Target, glutathione S-transferase from Nocardioidaceae: MGEDQRVRIFHIATLADWTDAQASGAYTTSTRGVTLEEEGYLHASRADQWEGVRAAFYADVTEPLVLLEIETDLLDVPVVEERPAPDVTETFPHVYGALDPAAVVTVTPL

Starting nanobody, numbered sequentially along the chain: EVQLVESGGGLVQAGGSLRLSCVASGIRAGSLNVAWYRQPPGNERDWVATIYLPREYYADSVKGRFTVSRDNAKNTLYLQMNSLEPEDTATYYCWDKRRDIWGQGTLVTVSS

In silico complex, binder last:
């Protein structure tokens, strides 16, 4: 097998937003309090990044959170690894469109 | 229409401090890709700092001296500049990467 094309990325969601997305068929929250329309993409994380995002960005959130594990092969929108700033080597995955709940393969309560 | 307006620039002695503001309008919530750049006289724009929550990133030349922050309720990005040096003299801009929009800039002059 050549390069492994099955890539997992992660997204922290409120349980409420995740529940709404399952009913509507589309998840559109980019990050805490910012929509896909406002940001232009959904923020996501690699496996080694999401704990830091939770600690820094979601530490004061009291409502239930879930970790969405997303199989990128199941997405019908581009996933692009982008640098947050010039001269920075770390990249973060950005999902350029609404997340189809069917692409979420694991939901872990946080 | 999205607009960015920088303010807070001025003349300051070396070793001094300034805080710059970048106020956004036409944007509802904070954007993770709004950044500070600067253009020294006669030179190209250079990246200074970016907030990409939960991270803050800084150019090496300003690390430890400048701090970027955000007030999402006001759609305002701040740049706190400490220990200013004459080499920090530039017009400072904020940039909305998503829309490729620049503000008009605010001039900072650091004198010896």
């Amino acid at each position: 097998m050549g390069e492994d094309q099955r890539v997992r990325i992660f997204h922290i969601a409120t349980l409420a937003d995740w529940t709404d997305a399952q009913a509507s068929g589309a998840y559109t929250t980019s990050t805490r309090g910012v929509t896909l329309e406002e940001e232009g993409y959904l923020h996501a994380s690699r496996a080694d990044q999401w704990e830091g995002v939770r600690a820094a960005f979601y530490a004061d959130v009291t409502e239930p959170l879930v970790l969405l594990e997303i199989e990128t092969d199941l997405l019908d929108v581009p996933v692009v690894e982008e640098r947050p700033a010039p001269d920075v080597t770390e990249t973060f995955p950005h999902v350029y469109g609404a997340l189809d709940p069917a692409a979420v393969v694991t939901v872990t309560p946080l | 229409e999205v607009q960015l307006v920088e303010s807070g620039g001025g003349l300051v002695q070396a070793g001094g401090s300034l805080r710059l503001s970048c106020v956004a309008s036409g944007i509802r919530a904070g954007s993770l890709n709004v950044a500070w750049y600067r253009q020294p006289p006669g030179n190209e724009r250079d990246w200074v700092a970016t907030i990409y929550l939960p991270r803050e990133y800084y150019a090496d030349s300003v690390k430890g001296r400048f701090t970027v922050s955000r007030d999402n309720a006001k759609n305002t990005l701040y740049l706190q500049m400490n220990s200013l040096e004459p080499e920090d003299t530039a017009t400072y801009y904020c940039w909305d990467k998503r829309r490729d929009i620049w503000g008009q800039g605010t001039l900072v002059t650091v004198s010896s």

All structures and binding effects described here were computed, not measured.

## Design 1: K97→E

The binder's K97, in CDR3, only grazed target R83. With K97→E, binding was expected to decrease relative to the starting design, which remained the incumbent. Glutamate might seem a natural partner for arginine, but the variant could not be placed reliably on the target, so no contacts explained the loss.

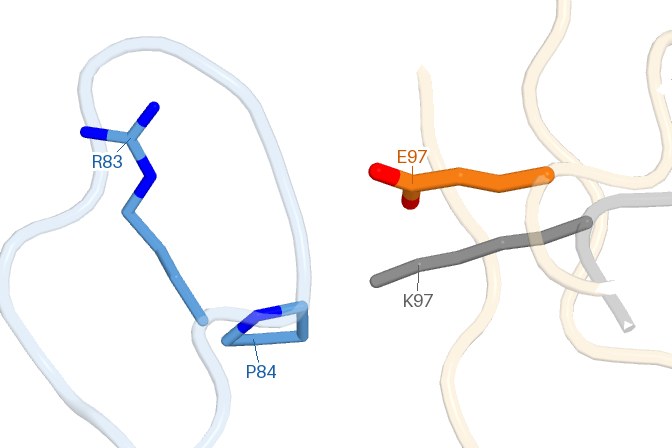
K97→E beside target R83 and P84, with the old side chain in gray, the new one in orange and target residues in blue. Dashes in these pictures mark polar contacts in a single prediction; the text goes by what most predictions agree on, which may be fewer bonds.

## Design 2: G30→L

G30, in the binder's CDR1, made marginal contact with target V34. Recognition of the target was predicted to improve with G30→L, and this design became the incumbent.

The leucine itself only brushed target V34 and F57, but its neighbours shifted. Binder L32 gained contact with target F57, and binder N33 traded a hydrogen bond to target Y41 for one to the backbone of target P84, while binder Y52 lost its packing against target H94. Replacing a flexible glycine may have helped by settling the loop.

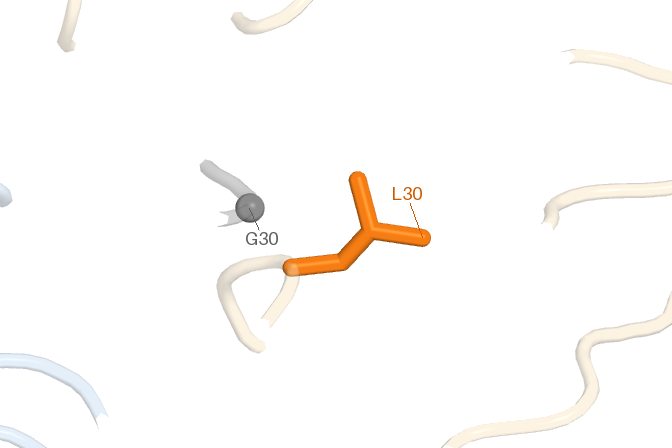
G30→L, with no target residue near enough to be drawn.

## Design 3: P54→G

The binder's P54, in CDR2, rested against G52 and V53 in a target helix. Once P54→G was in the sequence, predicted affinity was higher, and the mutation was carried forward.

Glycine barely reached target A56 and F57. Elsewhere, binder R98 gained packing and a backbone hydrogen bond with target E38, and binder R55 lost its packing against target E90. Removing the rigid proline ring plausibly let CDR2 fit more comfortably beside the helix.

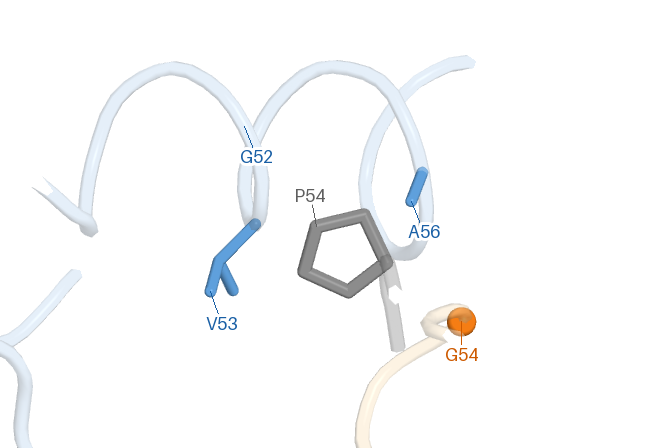
P54→G beside target G52, V53 and A56.

## Design 4: Y57→L

Y57, in the binder's CDR2, lay against P84, A85 and V88 of a target loop and hydrogen-bonded to target E90. Adding Y57→L made modelled binding weaker, so the incumbent stood.

Leucine kept only the P84 contact. It was hydrophobic enough for this surface, but apparently lacked the breadth of the ring, and it had no hydroxyl to offer E90.

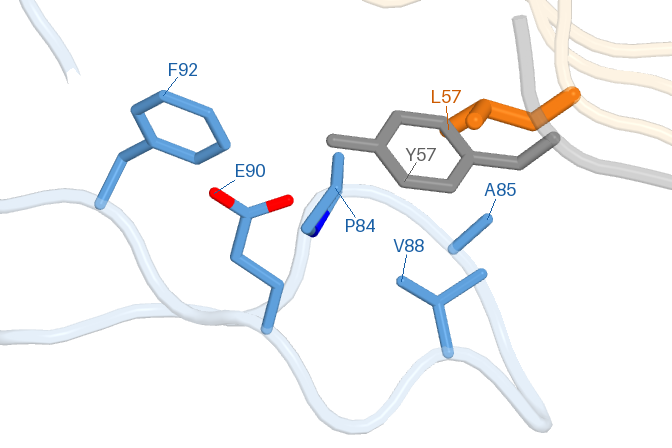
Y57→L with target P84, A85, V88, E90 and F92.

## Design 5: Y52→W

The binder's Y52, in CDR2, sat against target H43, P84 and F92 and hydrogen-bonded to target H43 and H94. With Y52→W, binding was expected to fall far below that of the incumbent, and the mutation was dropped.

Tryptophan touched the same residues but bonded to neither histidine, and binder L32 lost contact with target H43. The larger indole probably crowded the site while failing to put a polar group where the hydroxyl had been.

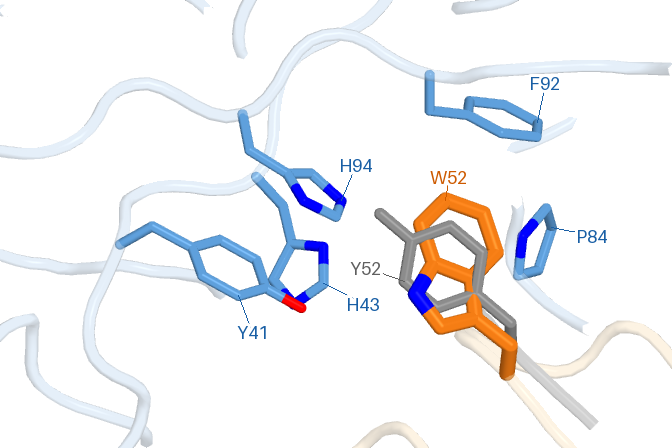
Y52→W among target Y41, H43, P84, F92 and H94.

## Design 6: G54→Q

The glycine now at binder position 54 lay just within reach of target A56 and F57. Recognition was predicted to deteriorate under G54→Q, and glycine stayed.

Glutamine made fuller contact with both residues, to no benefit. Since glycine had also outperformed proline, backbone freedom or small size seemed to matter more here than touching the helix.

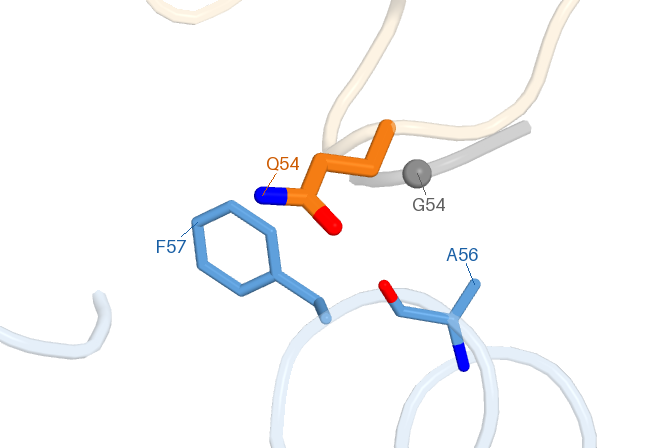
G54→Q beside target A56 and F57.

## Design 7: Y57→D

This design returned to binder Y57, with its ring on target P84, A85 and V88 and its hydroxyl bonded to target E90. Once Y57→D was in place, computed affinity was much lower, and the incumbent was retained.

No dependable arrangement of the complex emerged. A short, charged side chain would be expected to cover the nonpolar loop poorly, and it might also have been repelled by E90.

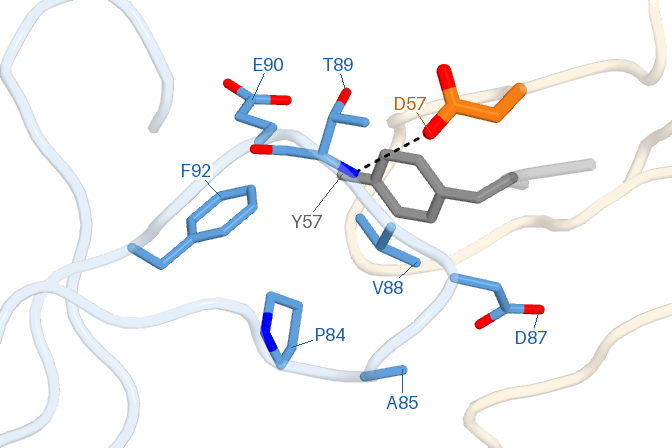
Y57→D near target P84, A85, D87, V88, E90 and F92.

## Design 8: N33→L

The binder's N33, in CDR1, hydrogen-bonded to the backbone of target P84. Adding N33→L weakened predicted binding, so it was not kept.

Leucine leaned on P84 but could not bond to its backbone. Either the missing bond or the shape of the bulkier side chain could have been responsible, and this design alone did not separate them.

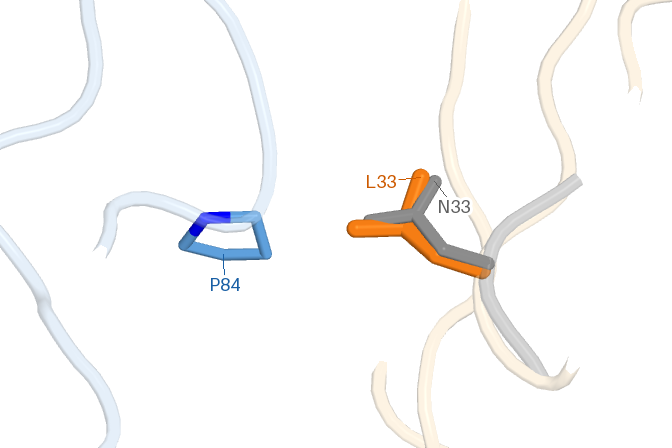
N33→L next to target P84.

## Design 9: Y52→F

Y52→F removed only the hydroxyl from the binder tyrosine that bonded to target H43 and H94. Binding was expected to decrease relative to the incumbent, which kept its place.

Phenylalanine preserved the packing against target H43, P84 and F92 but lost the hydrogen bonds. This was the cleanest evidence that the hydroxyl contributed. The larger penalty for tryptophan suggested that ring size counted as well.

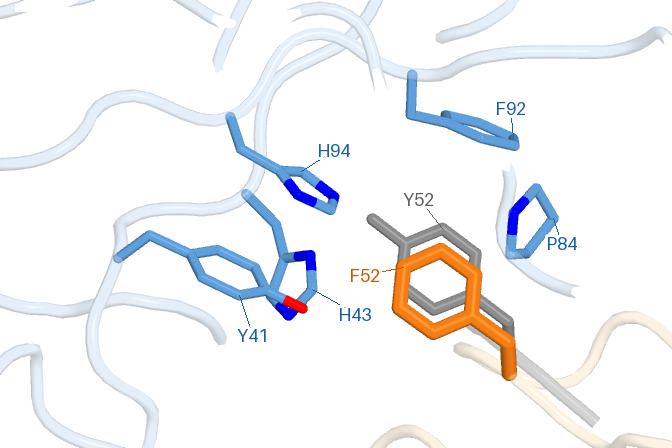
Y52→F among target Y41, H43, P84, F92 and H94.

## Design 10: N33→V

Binder N33, still bonded to the target's P84 backbone, was next replaced by valine. Recognition was predicted to continue roughly unaltered with N33→V, and the incumbent remained.

Valine made only glancing contacts with target E39, Y41, H43 and P84, and binder R28 lost a hydrogen bond to the backbone of target G33. The asparagine's bond therefore looked dispensable, and leucine's penalty was more likely a matter of size or shape.

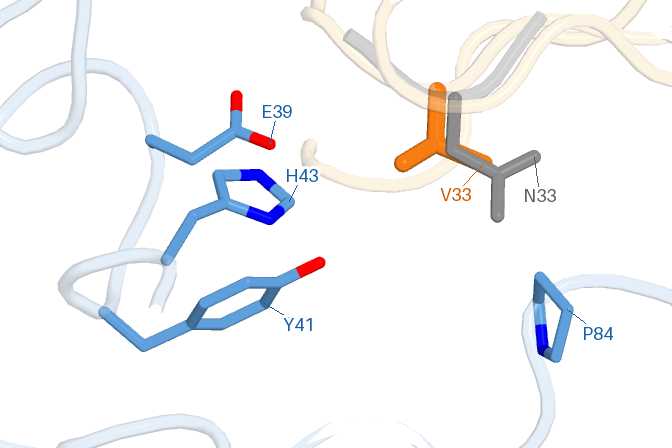
N33→V with target E39, Y41, H43 and P84.

## Design 11: Y57→T

Y57→T put a small, uncharged residue in place of the binder tyrosine that spanned target P84, A85, V88 and E90. Predicted affinity was far lower, and tyrosine was kept.

The variant's position on the target was too uncertain for its contacts to be read. Because neutral threonine suffered as aspartate had, charge could not be the whole explanation. Taken with the milder loss for leucine, the results pointed to a need for reach and nonpolar surface.

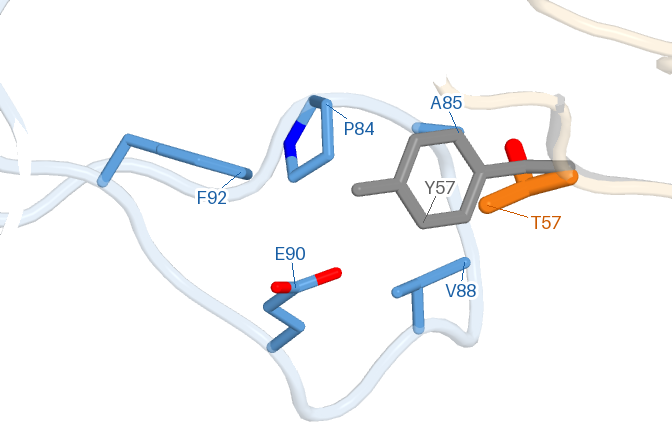
Y57→T, with the variant laid onto the earlier design's pose, beside target P84, A85, V88, E90 and F92.

## Design 12: R55→L

The binder's R55, in CDR2, formed a salt bridge with target E90 and lay against target F92. Adding R55→L made modelled binding tighter, and this design became the incumbent.

Leucine kept the F92 contact and added target A56. The salt bridge was gone, as were binder R28's links to target E38 and the G33 backbone. Exposed ion pairs often yield little because both partners must shed water, so a compact hydrophobic group between A56 and F92 was probably worth more.

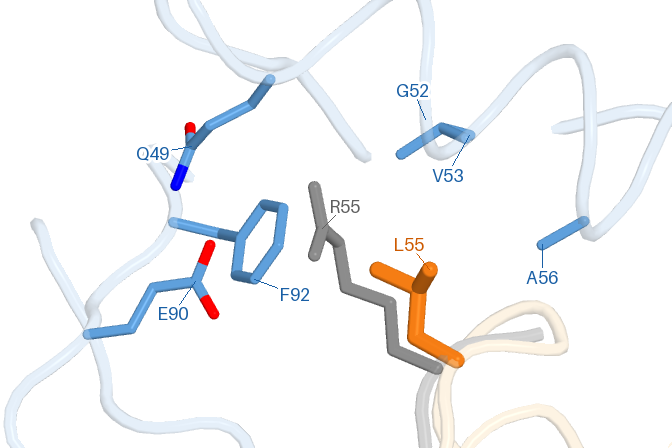
R55→L with target V53, A56, E90 and F92.

## Design 13: A29→R

A29, in the binder's CDR1, scarcely touched target G33. With A29→R, binding was expected to stay about level with the incumbent, and the mutation was not adopted.

Arginine merely skimmed target G33 and V34 and found no charged partner. The position appeared to lie at the rim of the interface, where a long side chain could extend into solvent.

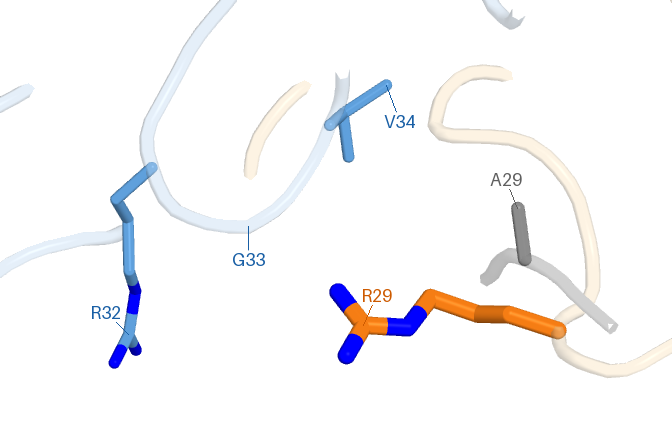
A29→R near target R32, G33 and V34, with the old binder laid onto the new pose.

## Design 14: A29→H

A29→H placed a ring at the same binder position, where alanine had only faint contact with target G33. Predicted recognition was essentially unaltered, so alanine stayed.

Histidine did settle against target V34, but the added contact brought no clear gain. As with arginine, the result suggested a tolerant, peripheral position.

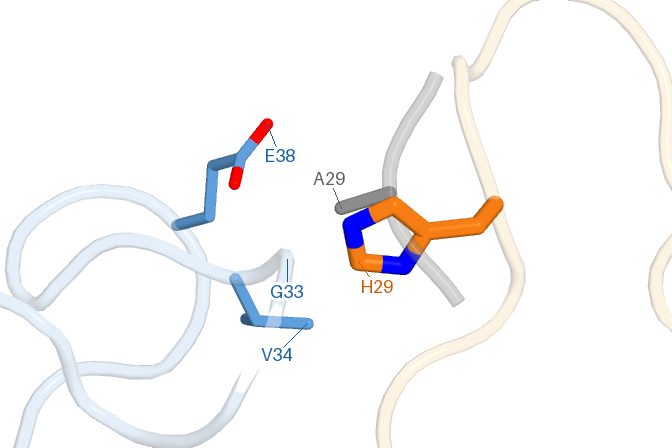
A29→H near target G33, V34 and E38.

## Design 15: L53→N

The binder's L53, in CDR2, nestled against target H43 and F57. Once L53→N was in the sequence, computed affinity was lower, and the incumbent held.

Asparagine kept both contacts and added a hydrogen bond to target T31. That bond presumably did not repay the cost of moving a polar amide out of water and against aromatic rings, a setting better suited to leucine.

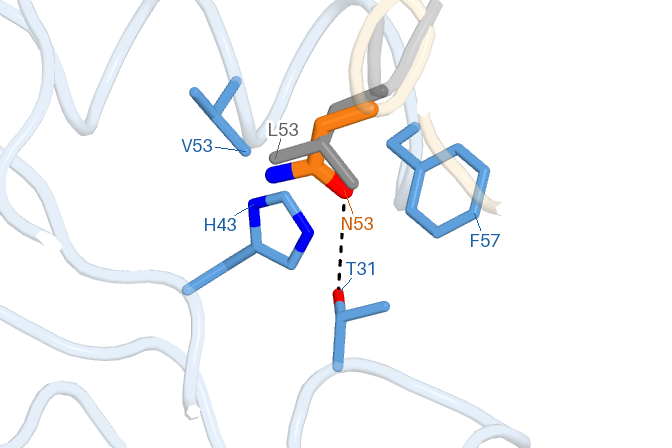
L53→N with target T31, H43, V53 and F57.

## Design 16: L32→E

L32, in the binder's CDR1, touched target T31, V34, E39 and F57. Adding L32→E tightened predicted binding, and the mutation joined the incumbent.

Glutamate hydrogen-bonded to target H43 and lay against both H43 and F57, although its charge came close to that of target E39. Elsewhere, binder W47 gained contact with target V88, binder L53 with target V53, and binder R98 with target V34. The histidine bond and this broader fit apparently outweighed any repulsion, which R98's salt bridge to E39 may have softened.

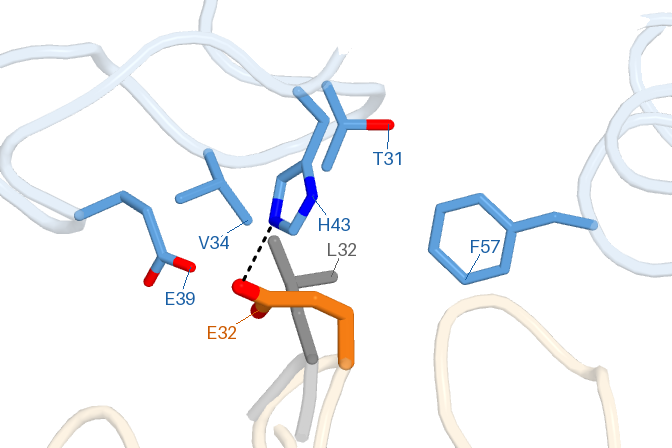
L32→E among target T31, V34, E39, H43 and F57.

## Design 17: L53→W

In the new incumbent, binder L53 contacted target T31, H43, V53 and F57. With L53→W, binding was expected to decrease, and leucine was retained.

Tryptophan kept these contacts, reached target A44 and F92, and hydrogen-bonded to T31, while binder R28 regained its links to target G33 and E38. However, binder E32 lost its bond to H43, though its charge no longer sat close to target E39, and binder W47 lost target V88. The bulky ring probably displaced its neighbours. As with asparagine, bonding to T31 was not enough.

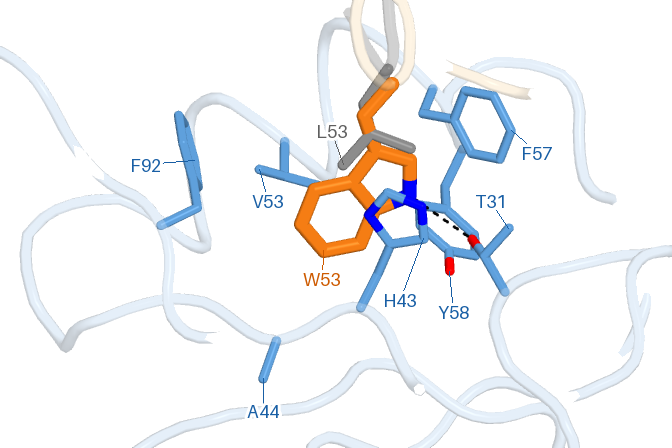
L53→W among target T31, H43, A44, V53, F57 and F92.

## Design 18: T50→W

The binder's T50, in CDR2, rested on target A85. Recognition was predicted to deteriorate with T50→W, leaving the incumbent in place.

Tryptophan covered target P84, A85 and P86 and hydrogen-bonded to the P84 backbone, and binder Y57 and R98 picked up contacts with target A85 and E38, respectively. Against that, the binder lost the hydrogen bonds from E32 to target H43 and from N33 to target P84, along with R98's salt bridge to target E39. The local gain seemed to have come at the expense of the wider polar network.

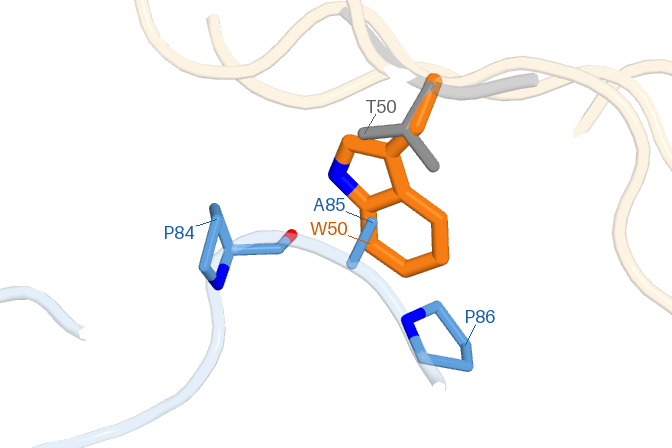
T50→W beside target P84, A85 and P86.

## Design 19: Y52→W

Y52→W was tried again, now in a binder carrying L55 and E32. The tyrosine still bonded to target H43 and H94 and lay against target H43, P84 and F92. Predicted affinity was lower, though by less than in design 5, and the incumbent stood.

Tryptophan again kept the packing without the histidine bonds. Binder E32 and N33 also lost their hydrogen bonds to target H43 and P84, and binder L53 lost target V53. In both backgrounds, the larger ring appeared to unsettle the residues around it.

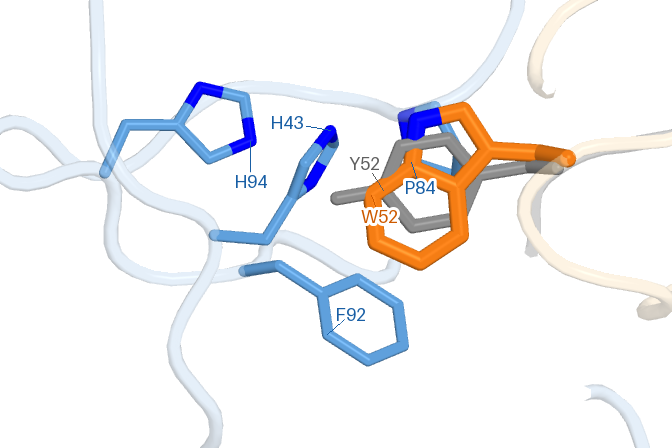
Y52→W among target H43, P84, F92 and H94.

## What the predictions favor

The best design overall was design 16, which combined G30→L, P54→G, R55→L and L32→E. It was predicted to bind far better than the starting nanobody, and its interface was modelled with confidence.

Final sequence: EVQLVESGGGLVQAGGSLRLSCVASGIRALSENVAWYRQPPGNERDWVATIYLGLEYYADSVKGRFTVSRDNAKNTLYLQMNSLEPEDTATYYCWDKRRDIWGQGTLVTVSS

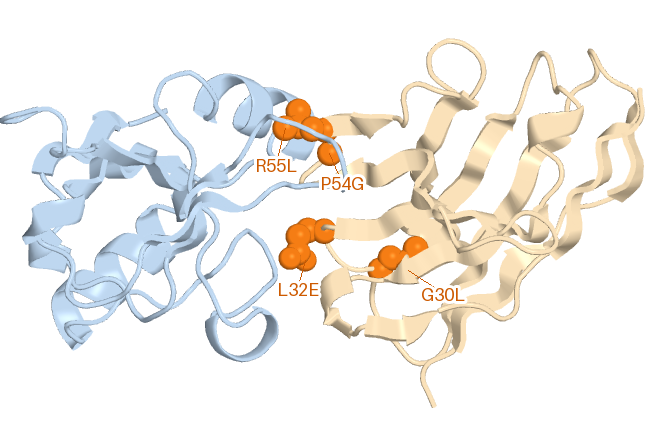
The whole final complex, with the target in pale blue, the binder in pale orange and the side chains that differ from the start as orange spheres.

The predictions favored tyrosine at binder positions 52 and 57, each pairing a ring for packing with a well-placed hydroxyl. Y52 served target H43, P84, F92 and H94, while Y57 lay along target P84 and V88 and reached E90. Every replacement tried at either position weakened modelled binding.

Toward the target helix bearing V53, A56 and F57, they favored medium-sized hydrophobic side chains, with leucine at binder positions 53 and 55 and a glycine between them. In CDR1 they favored leucine over glycine at position 30, and a glutamate at 32 able to bond to target H43. Position 33 accepted the compact asparagine or valine, and position 29 was indifferent to the changes tried. Binder W47, on target A85, P86 and V88, and binder R98, paired with target E39, completed the interface but were never varied.

The choices to avoid, on these predictions, were short side chains at binder position 57, tryptophan at 50, 52 or 53, asparagine at 53, proline or glutamine at 54, leucine at 33 and glutamate at 97. Extra contact was a poor guide on its own, and the modelled target favored side chains that fitted without disturbing the hydrogen bonds around its H43.